The surface this binder covers is formed by loops and short stretches of helix on PTS sugar transporter subunit IIB from Aerococcus christensenii. The binder, an 80-residue miniprotein, meets it with its second and third helices. Every structure and outcome here is a computed prediction, and nothing comes from an assay.

Target sequence: MIHIILACAAGMSTSMLVTQMQKAAKTQEEEVSIRAISTSEIDHVVATEKVDLILLGPQVKYQEKTIKERVQSQGVPVAVIAMSDYGRMDGKAVLKAALQMIKG

Starting binder: GKSIEELLEEVVKEVAESQPGEEREEARVLAIHFKQEILALLKKGKKEEVKAMIKNLGEMFPSEKLDEILRELMKEVEEQ

Computed backbone of the complex, before any changes:
């Protein structure tokens, strides 16, 4: 099962996009776990759970470099969600991009 | 003067109006989520994160009108 984490500053703004991604995953019969957290929770989550990808909301793009450095030892990739995909709440597009980053 | 909430409403309006056509509603959604997160962080006293988010917003949406609103918003956040 693939584990994807979406993160924003307060843990609220990415929740709807998570729901849309979960709907897309169900329709495509993808076995994924998708959760929304705040960026302050990232260190704890990657230390205690399996994480295959972290996606940052555009609002916290300024944290991308620091977050990548903080999770580098766990080998967890980090990317920022495209503004257009976020603004449209395009769960299918975000999920497709996420799976490409994980699978390669 | 204007409250932080009033300035954030102006931010949402200007971000949306700065974008053409279909991109306008996409930008409005993003700006609303910026507003929600800024307000939540202010309640937690996380002023430095709020300032960073304001700067990030201005970089994402280059606009002279927005920059004026963001400067006023930054001043109000500093004074909290």
């Amino acid at each position: 099962m693939i584990h994807i984490i979406l993160a924003c500053a307060a843990g609220m703004s990415t929740s709807m996009l998570v729901t849309q991604m979960q709907k897309a995953a169900k329709t495509q019969e993808e076995e994924v776990s998708i959760r929304a957290i705040s960026t302050s929770e990232i260190d704890h989550v990657v230390a205690t759970e399996k994480v295959d990808l972290i996606l940052l909301g555009p609002q916290v793009k300024y944290q991308e470099k620091t977050i990548k450095e903080r999770v580098q030892s766990q080998g967890v990739p980090v990317a920022v969600i495209a503004m257009s995909d976020y603004g449209r709440m395009d769960g299918k597009a975000v999920l497709k991009a996420a799976l490409q980053m994980i699978k390669g | 003067g204007k409250s932080i909430e009033e300035l954030l409403e102006e931010v949402v309006k200007e971000v949306a109006e700065s974008q053409p056509g279909e991109e306008r509603e996409e930008a409005r959604v993003l700006a609303i989520h910026f507003k929600q997160e800024i307000l939540a962080l202010l309640k937690k006293g996380k002023k430095e994160e709020v300032k960073a988010m304001i700067k990030n917003l201005g970089e994402m949406f280059p606009s002279e009108k927005l920059d004026e609103i963001l400067r006023e918003l930054m001043k109000e956040v500093e004074e909290q």

Each candidate carries one or two mutations of the parent, the best design so far. Mutations always name binder positions: 26 to 44 lie in helix 2, and 49 to 60 in helix 3.

Q: Relative to the parent, would V29I be expected to raise or lower binding?

A: Lower it sharply, most likely. Binder Val29 rests against target Gly87, and with isoleucine the model finds no reliable placement for the binder. Glycine lets a helix approach closely, so there may be no room for an extra methylene.

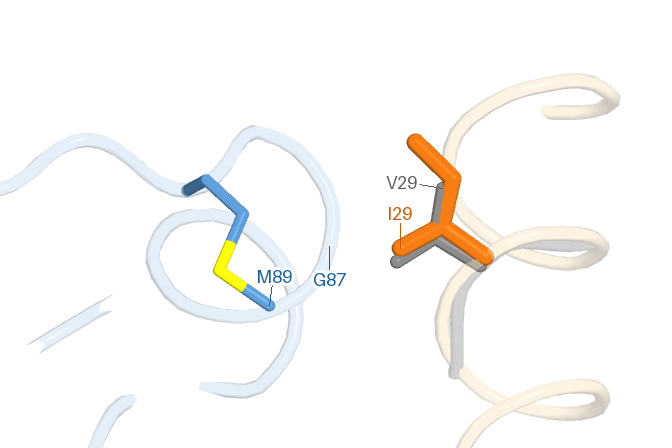
V29I near target Gly87 and Met89, with the old side chain gray, the new one orange and target residues blue. Dashes in these pictures mark polar contacts in a single prediction; the discussion ignores those that don't recur across predictions.

Q: How do L30I and N56L together affect recognition of the target?

A: Predicted recognition suffers badly. Binder Leu30 sits among target Pro58, Gln59, Met83 and Tyr86, while binder Asn56 hydrogen-bonds to the backbone of Pro58 and Gln59. Isoleucine changes the shape of one contact and leucine removes the polarity of the other. No dependable complex emerges, and either could be responsible.

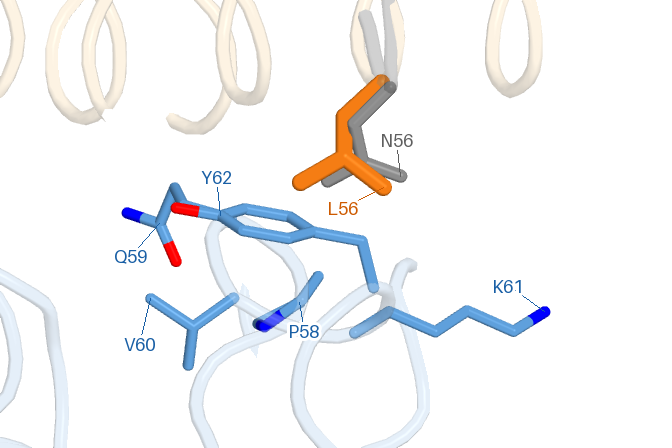
N56L overlaid on the parent's pose, beside target residues Pro58 through Tyr62.

Q: Does E37D help or hurt?

A: It helps greatly in the prediction. Binder Glu37 lies against target Cys8, Ala9, Ser13 and Gln59, hydrogen-bonding to Ser13. Aspartate keeps the Ala9 contact and the Ser13 bond, and adds a hydrogen bond to Gln59. The shorter side chain probably seats the same negative charge more comfortably at this loop. E37D joins the parent.

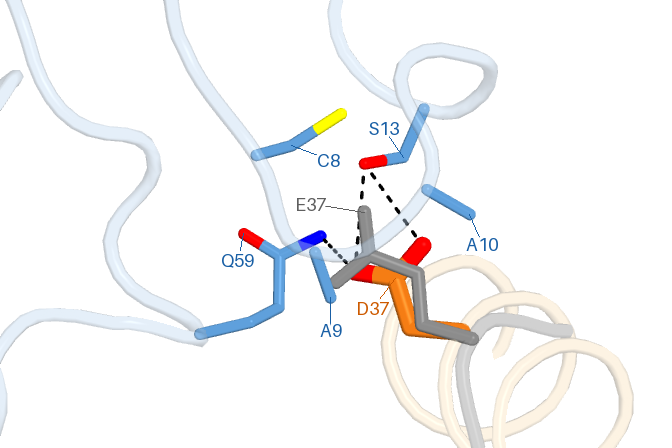
E37D with target Cys8, Ala9, Ala10, Ser13 and Gln59.

Q: Should D37Q with E49N raise or lower binding?

A: Lower it considerably, by the model, which cannot settle on a bound arrangement. Glutamine lengthens and neutralises the side chain that bonds to target Ser13 and Gln59. Binder Glu49 only grazes target Tyr62, so D37Q is the likelier cause, though it is not tested alone.

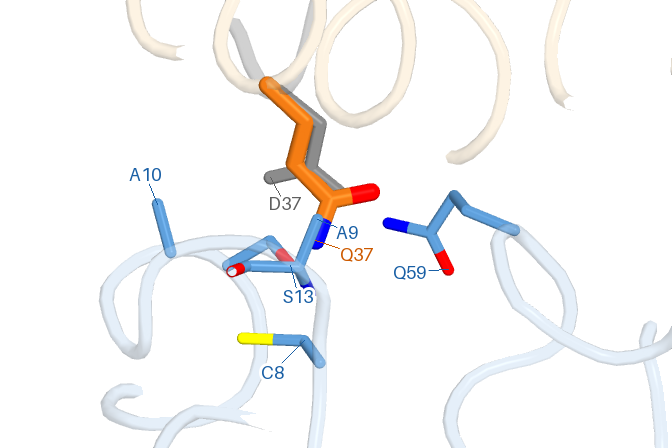
D37Q overlaid on the parent's pose, with target Cys8, Ala9, Ala10, Ser13 and Gln59.

Q: What does E49R do to recognition?

A: Recognition is predicted to suffer. Where glutamate skims target Tyr62, arginine also reaches toward Ala9, Thr39 and Ser40, but touches them all only lightly. Binder Met53 gains contact with target Ala9 and Tyr62. These contacts do not explain the decline.

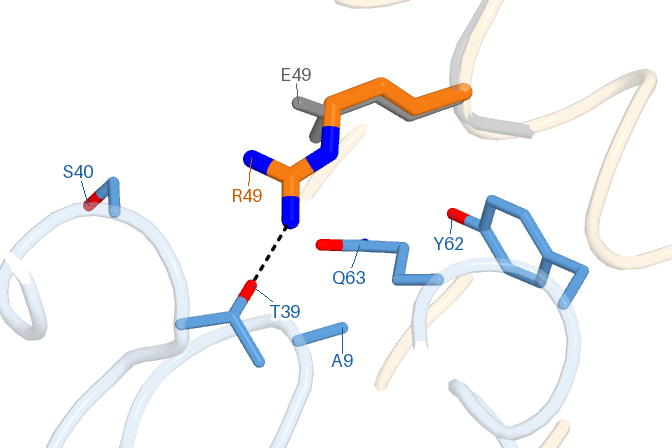
E49R with target Ala9, Thr39, Ser40, Tyr62 and Gln63.

Q: Does L30K with L41G help or hurt?

A: The pair is expected to hurt severely, and the binder's position becomes uncertain. Lysine brings a charge into the largely nonpolar site by target Pro58, Met83 and Tyr86. Glycine removes the side chain covering target Ala9 and may loosen the helix. Either could do the damage.

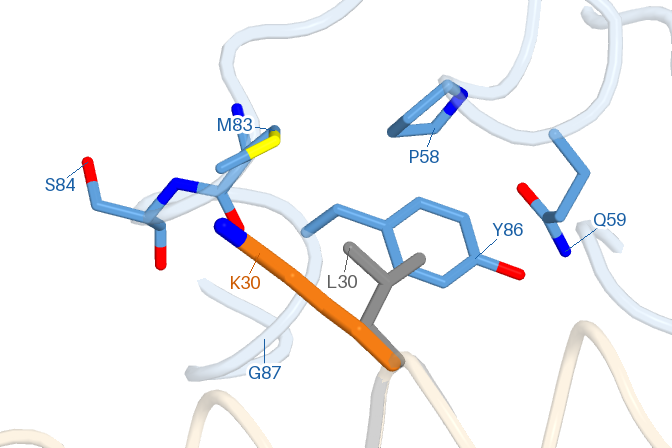
L30K overlaid on the parent's pose, with target Pro58, Gln59, Met83, Ser84, Tyr86 and Gly87.

Q: Would F34L with A52Q be expected to raise or lower binding?

A: Lower it a great deal, most likely, with no trustworthy docking. Binder Phe34 lies against target Gln59, and binder Ala52 against target Tyr62. Leucine gives up a flat ring, and glutamine may crowd a spot suited to a methyl group. Their effects cannot be separated.

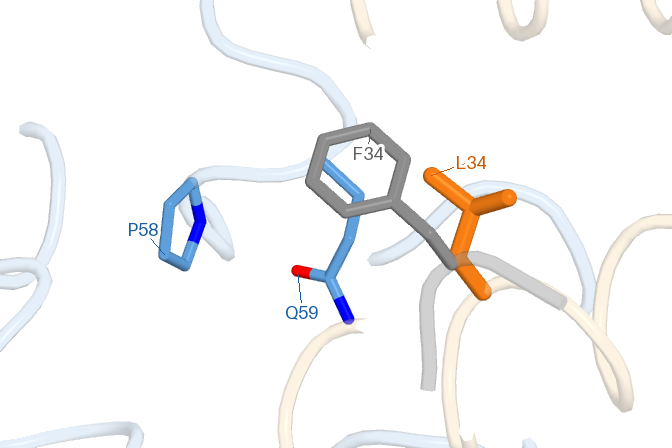
F34L with target Pro58 and Gln59.

Q: How does recognition respond to E26K with E49F?

A: It suffers heavily in the model, which yields no convincing complex. Binder Glu26 forms a salt bridge with target Arg88, and lysine would turn that attraction into repulsion. That is a plausible cause, but a phenylalanine at the interface edge near target Tyr62 may also contribute.

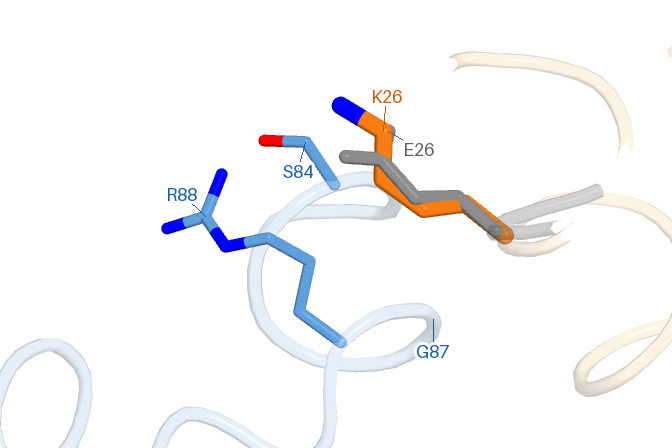
E26K with target Ser84, Gly87 and Arg88.

Q: Does L30T help or hurt?

A: It hurts a lot, as computed, leaving the binding mode unresolved. Threonine is smaller and more polar than leucine, so it probably fills the space by target Pro58, Met83 and Tyr86 poorly. This site appears to need a sizeable hydrophobic side chain.

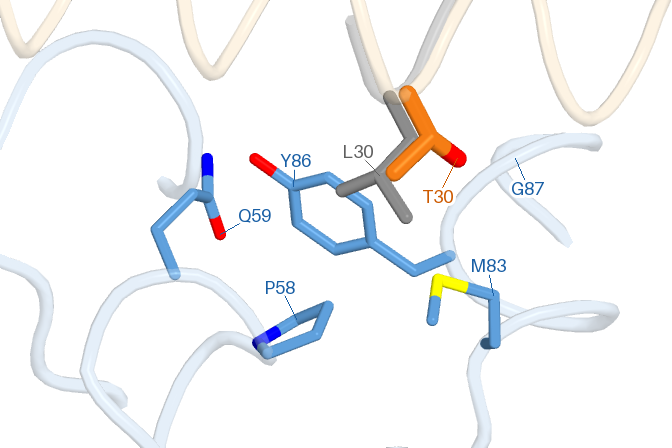
L30T with target Pro58, Gln59, Met83, Tyr86 and Gly87.

Q: Is M53F likely to raise or lower binding?

A: Lower it steeply, the prediction says. Binder Met53 leans on target Gln59, and with phenylalanine no reliable pose appears. A flexible methionine can presumably adapt to this space in a way that a rigid ring cannot.

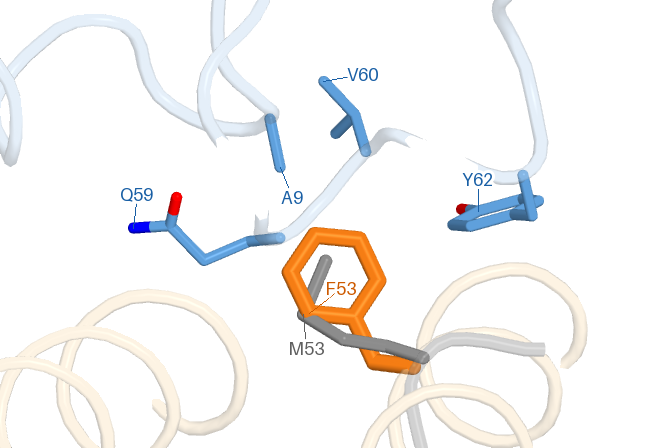
M53F with target Ala9, Gln59, Val60 and Tyr62.

Q: What is the effect of L30I with H33G on recognition?

A: Predicted recognition improves. Binder Ile30 keeps leucine's contacts with target Met83 and Tyr86, leaves Pro58, and makes a backbone hydrogen bond with Gln59. Glycine gives up the hydrogen bonds from binder His33 to target Ser13 and Tyr86, and merely brushes that area. Binder Val29 now reaches target Tyr86 and Met89, and binder Asp37 meets target Cys8 while losing its bond to Gln59.

Removing the histidine may let the helix settle closer. L30I fares poorly alongside N56L, so context seems to matter, and neither mutation can take sole credit. Both are carried forward.

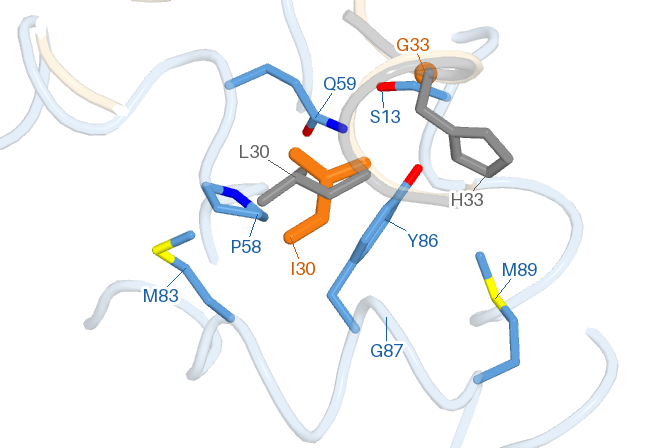
L30I and H33G with target Ser13, Pro58, Gln59, Met83, Tyr86, Gly87 and Met89.

Q: Does L41Y help or hurt?

A: Neither, as far as the model can tell. Binder Leu41 covers target Ala9 and Ala10; tyrosine keeps Ala9 and hydrogen-bonds to target Gln63. Meanwhile binder Asp37 loses contact with target Cys8 and its bond to the Ala9 backbone. Gains and losses may cancel, and the parent keeps leucine.

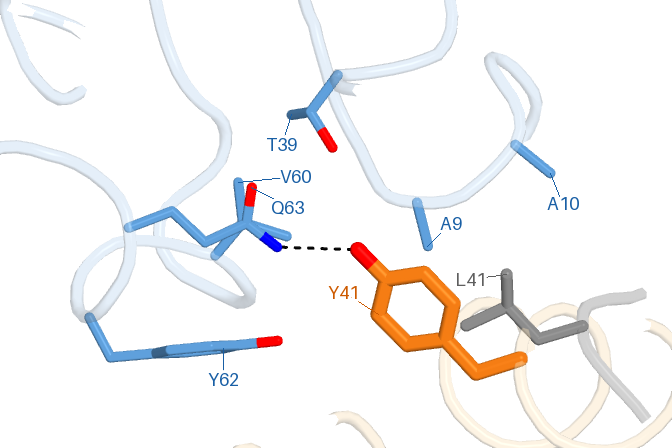
L41Y with target Ala9, Ala10, Thr39, Val60, Tyr62 and Gln63.

Q: Would E26M with F34I raise or lower expected binding?

A: Lower it markedly. Methionine keeps glutamate's contacts with target Ser84, Gly87 and Arg88 but cannot form the salt bridge. Isoleucine still touches target Gln59, though without a ring. Binder Met60 also slips from target Pro58 and Met83 toward Gln59. The lost charge pair is a reasonable suspect, but F34I may share the blame.

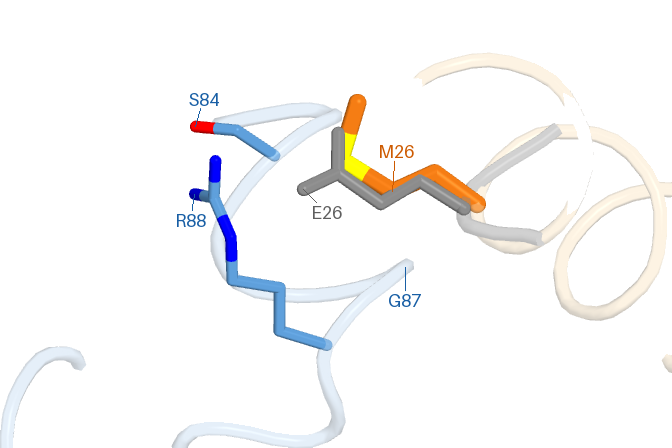
E26M with target Ser84, Gly87 and Arg88.

Q: How well is the target recognised after D37E and M53G?

A: Much less well, by prediction. In this parent, binder Asp37 hydrogen-bonds to the backbone of target Ala9, Ala10, Met12 and Ser13, and to the Ser13 side chain. Such a loop of backbone amides suits an anion. Glutamate keeps only the Ala9 and Ala10 bonds, while Gly53 loses methionine's packing against target Ala9 and Tyr62. Both may cost something, and the first agrees with the earlier gain from E37D.

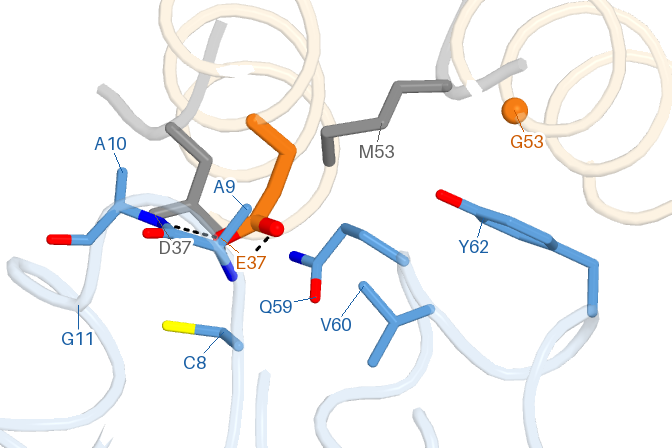
D37E and M53G with target Cys8, Ala9, Ala10, Gly11, Gln59, Val60 and Tyr62.

Q: Does F34Y with K44F help or hurt?

A: Neither; computed binding stays about level. Tyrosine lies against target Gln59 as phenylalanine does, preserving the ring. Binder Lys44 just skims target Ala10, and Phe44 makes no lasting contact. Little changes at the interface, and the parent stands.

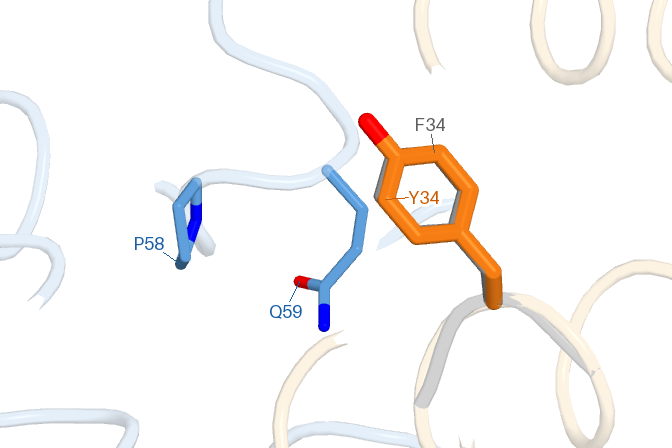
F34Y with target Pro58 and Gln59.

Q: In the present parent, should M53F raise or lower binding?

A: Lower it, most likely, though this time the binder stays docked. Phenylalanine keeps methionine's contact with target Ala9 but trades Tyr62 for Gln59. Binder Ala52 also loses target Tyr62, and binder Met60 loses target Pro58. The ring seems to disturb how helix 3 sits.

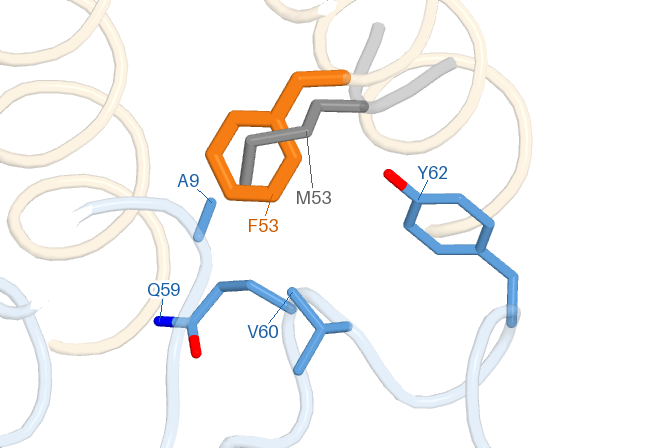
M53F with target Ala9, Gln59, Val60 and Tyr62.

Q: What do F34Y and N56Y do to recognition?

A: Recognition improves in the model. Binder Tyr34 retains the contact with target Gln59. Binder Tyr56 gives up asparagine's hydrogen bond to the Gln59 backbone and spreads across target Gln59, Lys61 and Tyr62, so that bond appears replaceable by a broad aromatic contact. Since F34Y with K44F changes little, N56Y is the likelier source of the gain, although it is not isolated. Both enter the parent.

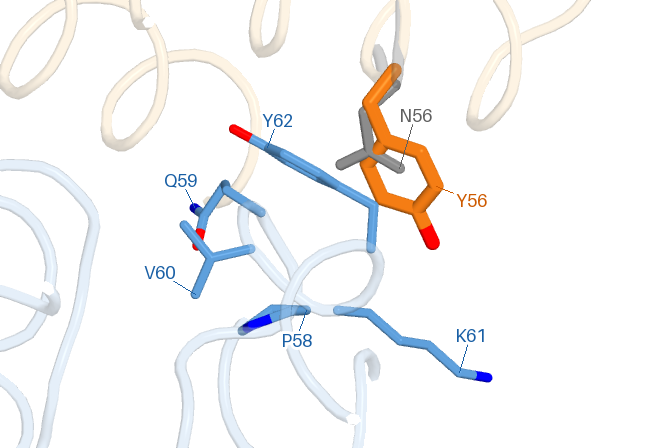
N56Y with target residues Pro58 through Tyr62.

Q: Does G33E help or hurt?

A: It is predicted to hurt badly, and no credible complex forms. Binder Gly33 lightly touches target Ser13, Gln59 and Tyr86. Histidine fits here in earlier designs, so size may not be the whole story. Glutamate could also bury a negative charge just one turn from binder Asp37.

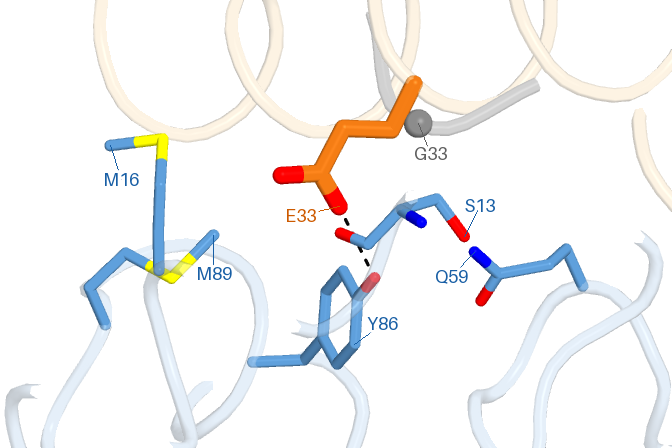
G33E with target Ser13, Met16, Gln59, Tyr86 and Met89.

The best design overall carries L30I, H33G, F34Y, E37D and N56Y. Its modelled interface is confident, and its predicted binding is far better than that of the start.

Final binder: GKSIEELLEEVVKEVAESQPGEEREEARVIAIGYKQDILALLKKGKKEEVKAMIKYLGEMFPSEKLDEILRELMKEVEEQ

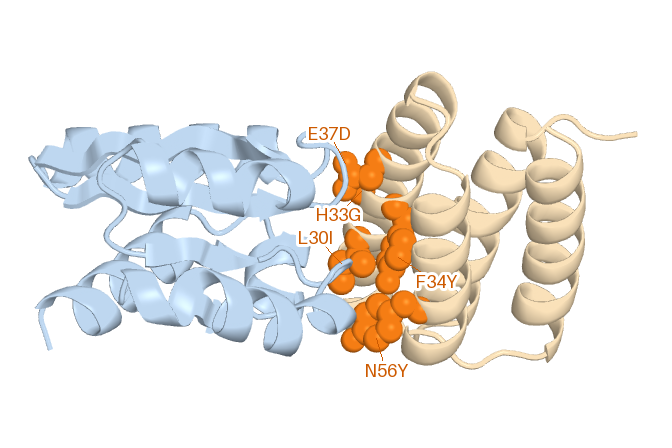
The whole final complex, with the target pale blue, the binder pale orange and the side chains that differ from the start as orange spheres.

The predictions favor, most clearly, an aspartate at binder position 37, set into the target loop from Cys8 to Ser13. Along the rest of helix 2, they favor glutamate at 26 opposite target Arg88, valine at 29 against target Gly87, and isoleucine at 30 by target Met83 and Tyr86, paired with glycine at 33. Position 34 does best with an aromatic ring against target Gln59, and 41 accepts leucine or tyrosine over target Ala9. On helix 3, the favored design has Ala52 and Tyr56 against target Tyr62, a flexible Met53 against target Ala9, and Met60 against target Met83.

The single mutations argue against isoleucine at 29, threonine at 30, glutamate at 33 or 37, arginine at 49 and phenylalanine at 53. With less certainty, the paired ones argue against removing the negative charge at 26 or 37, putting a charge at 30, or giving up the ring at 34.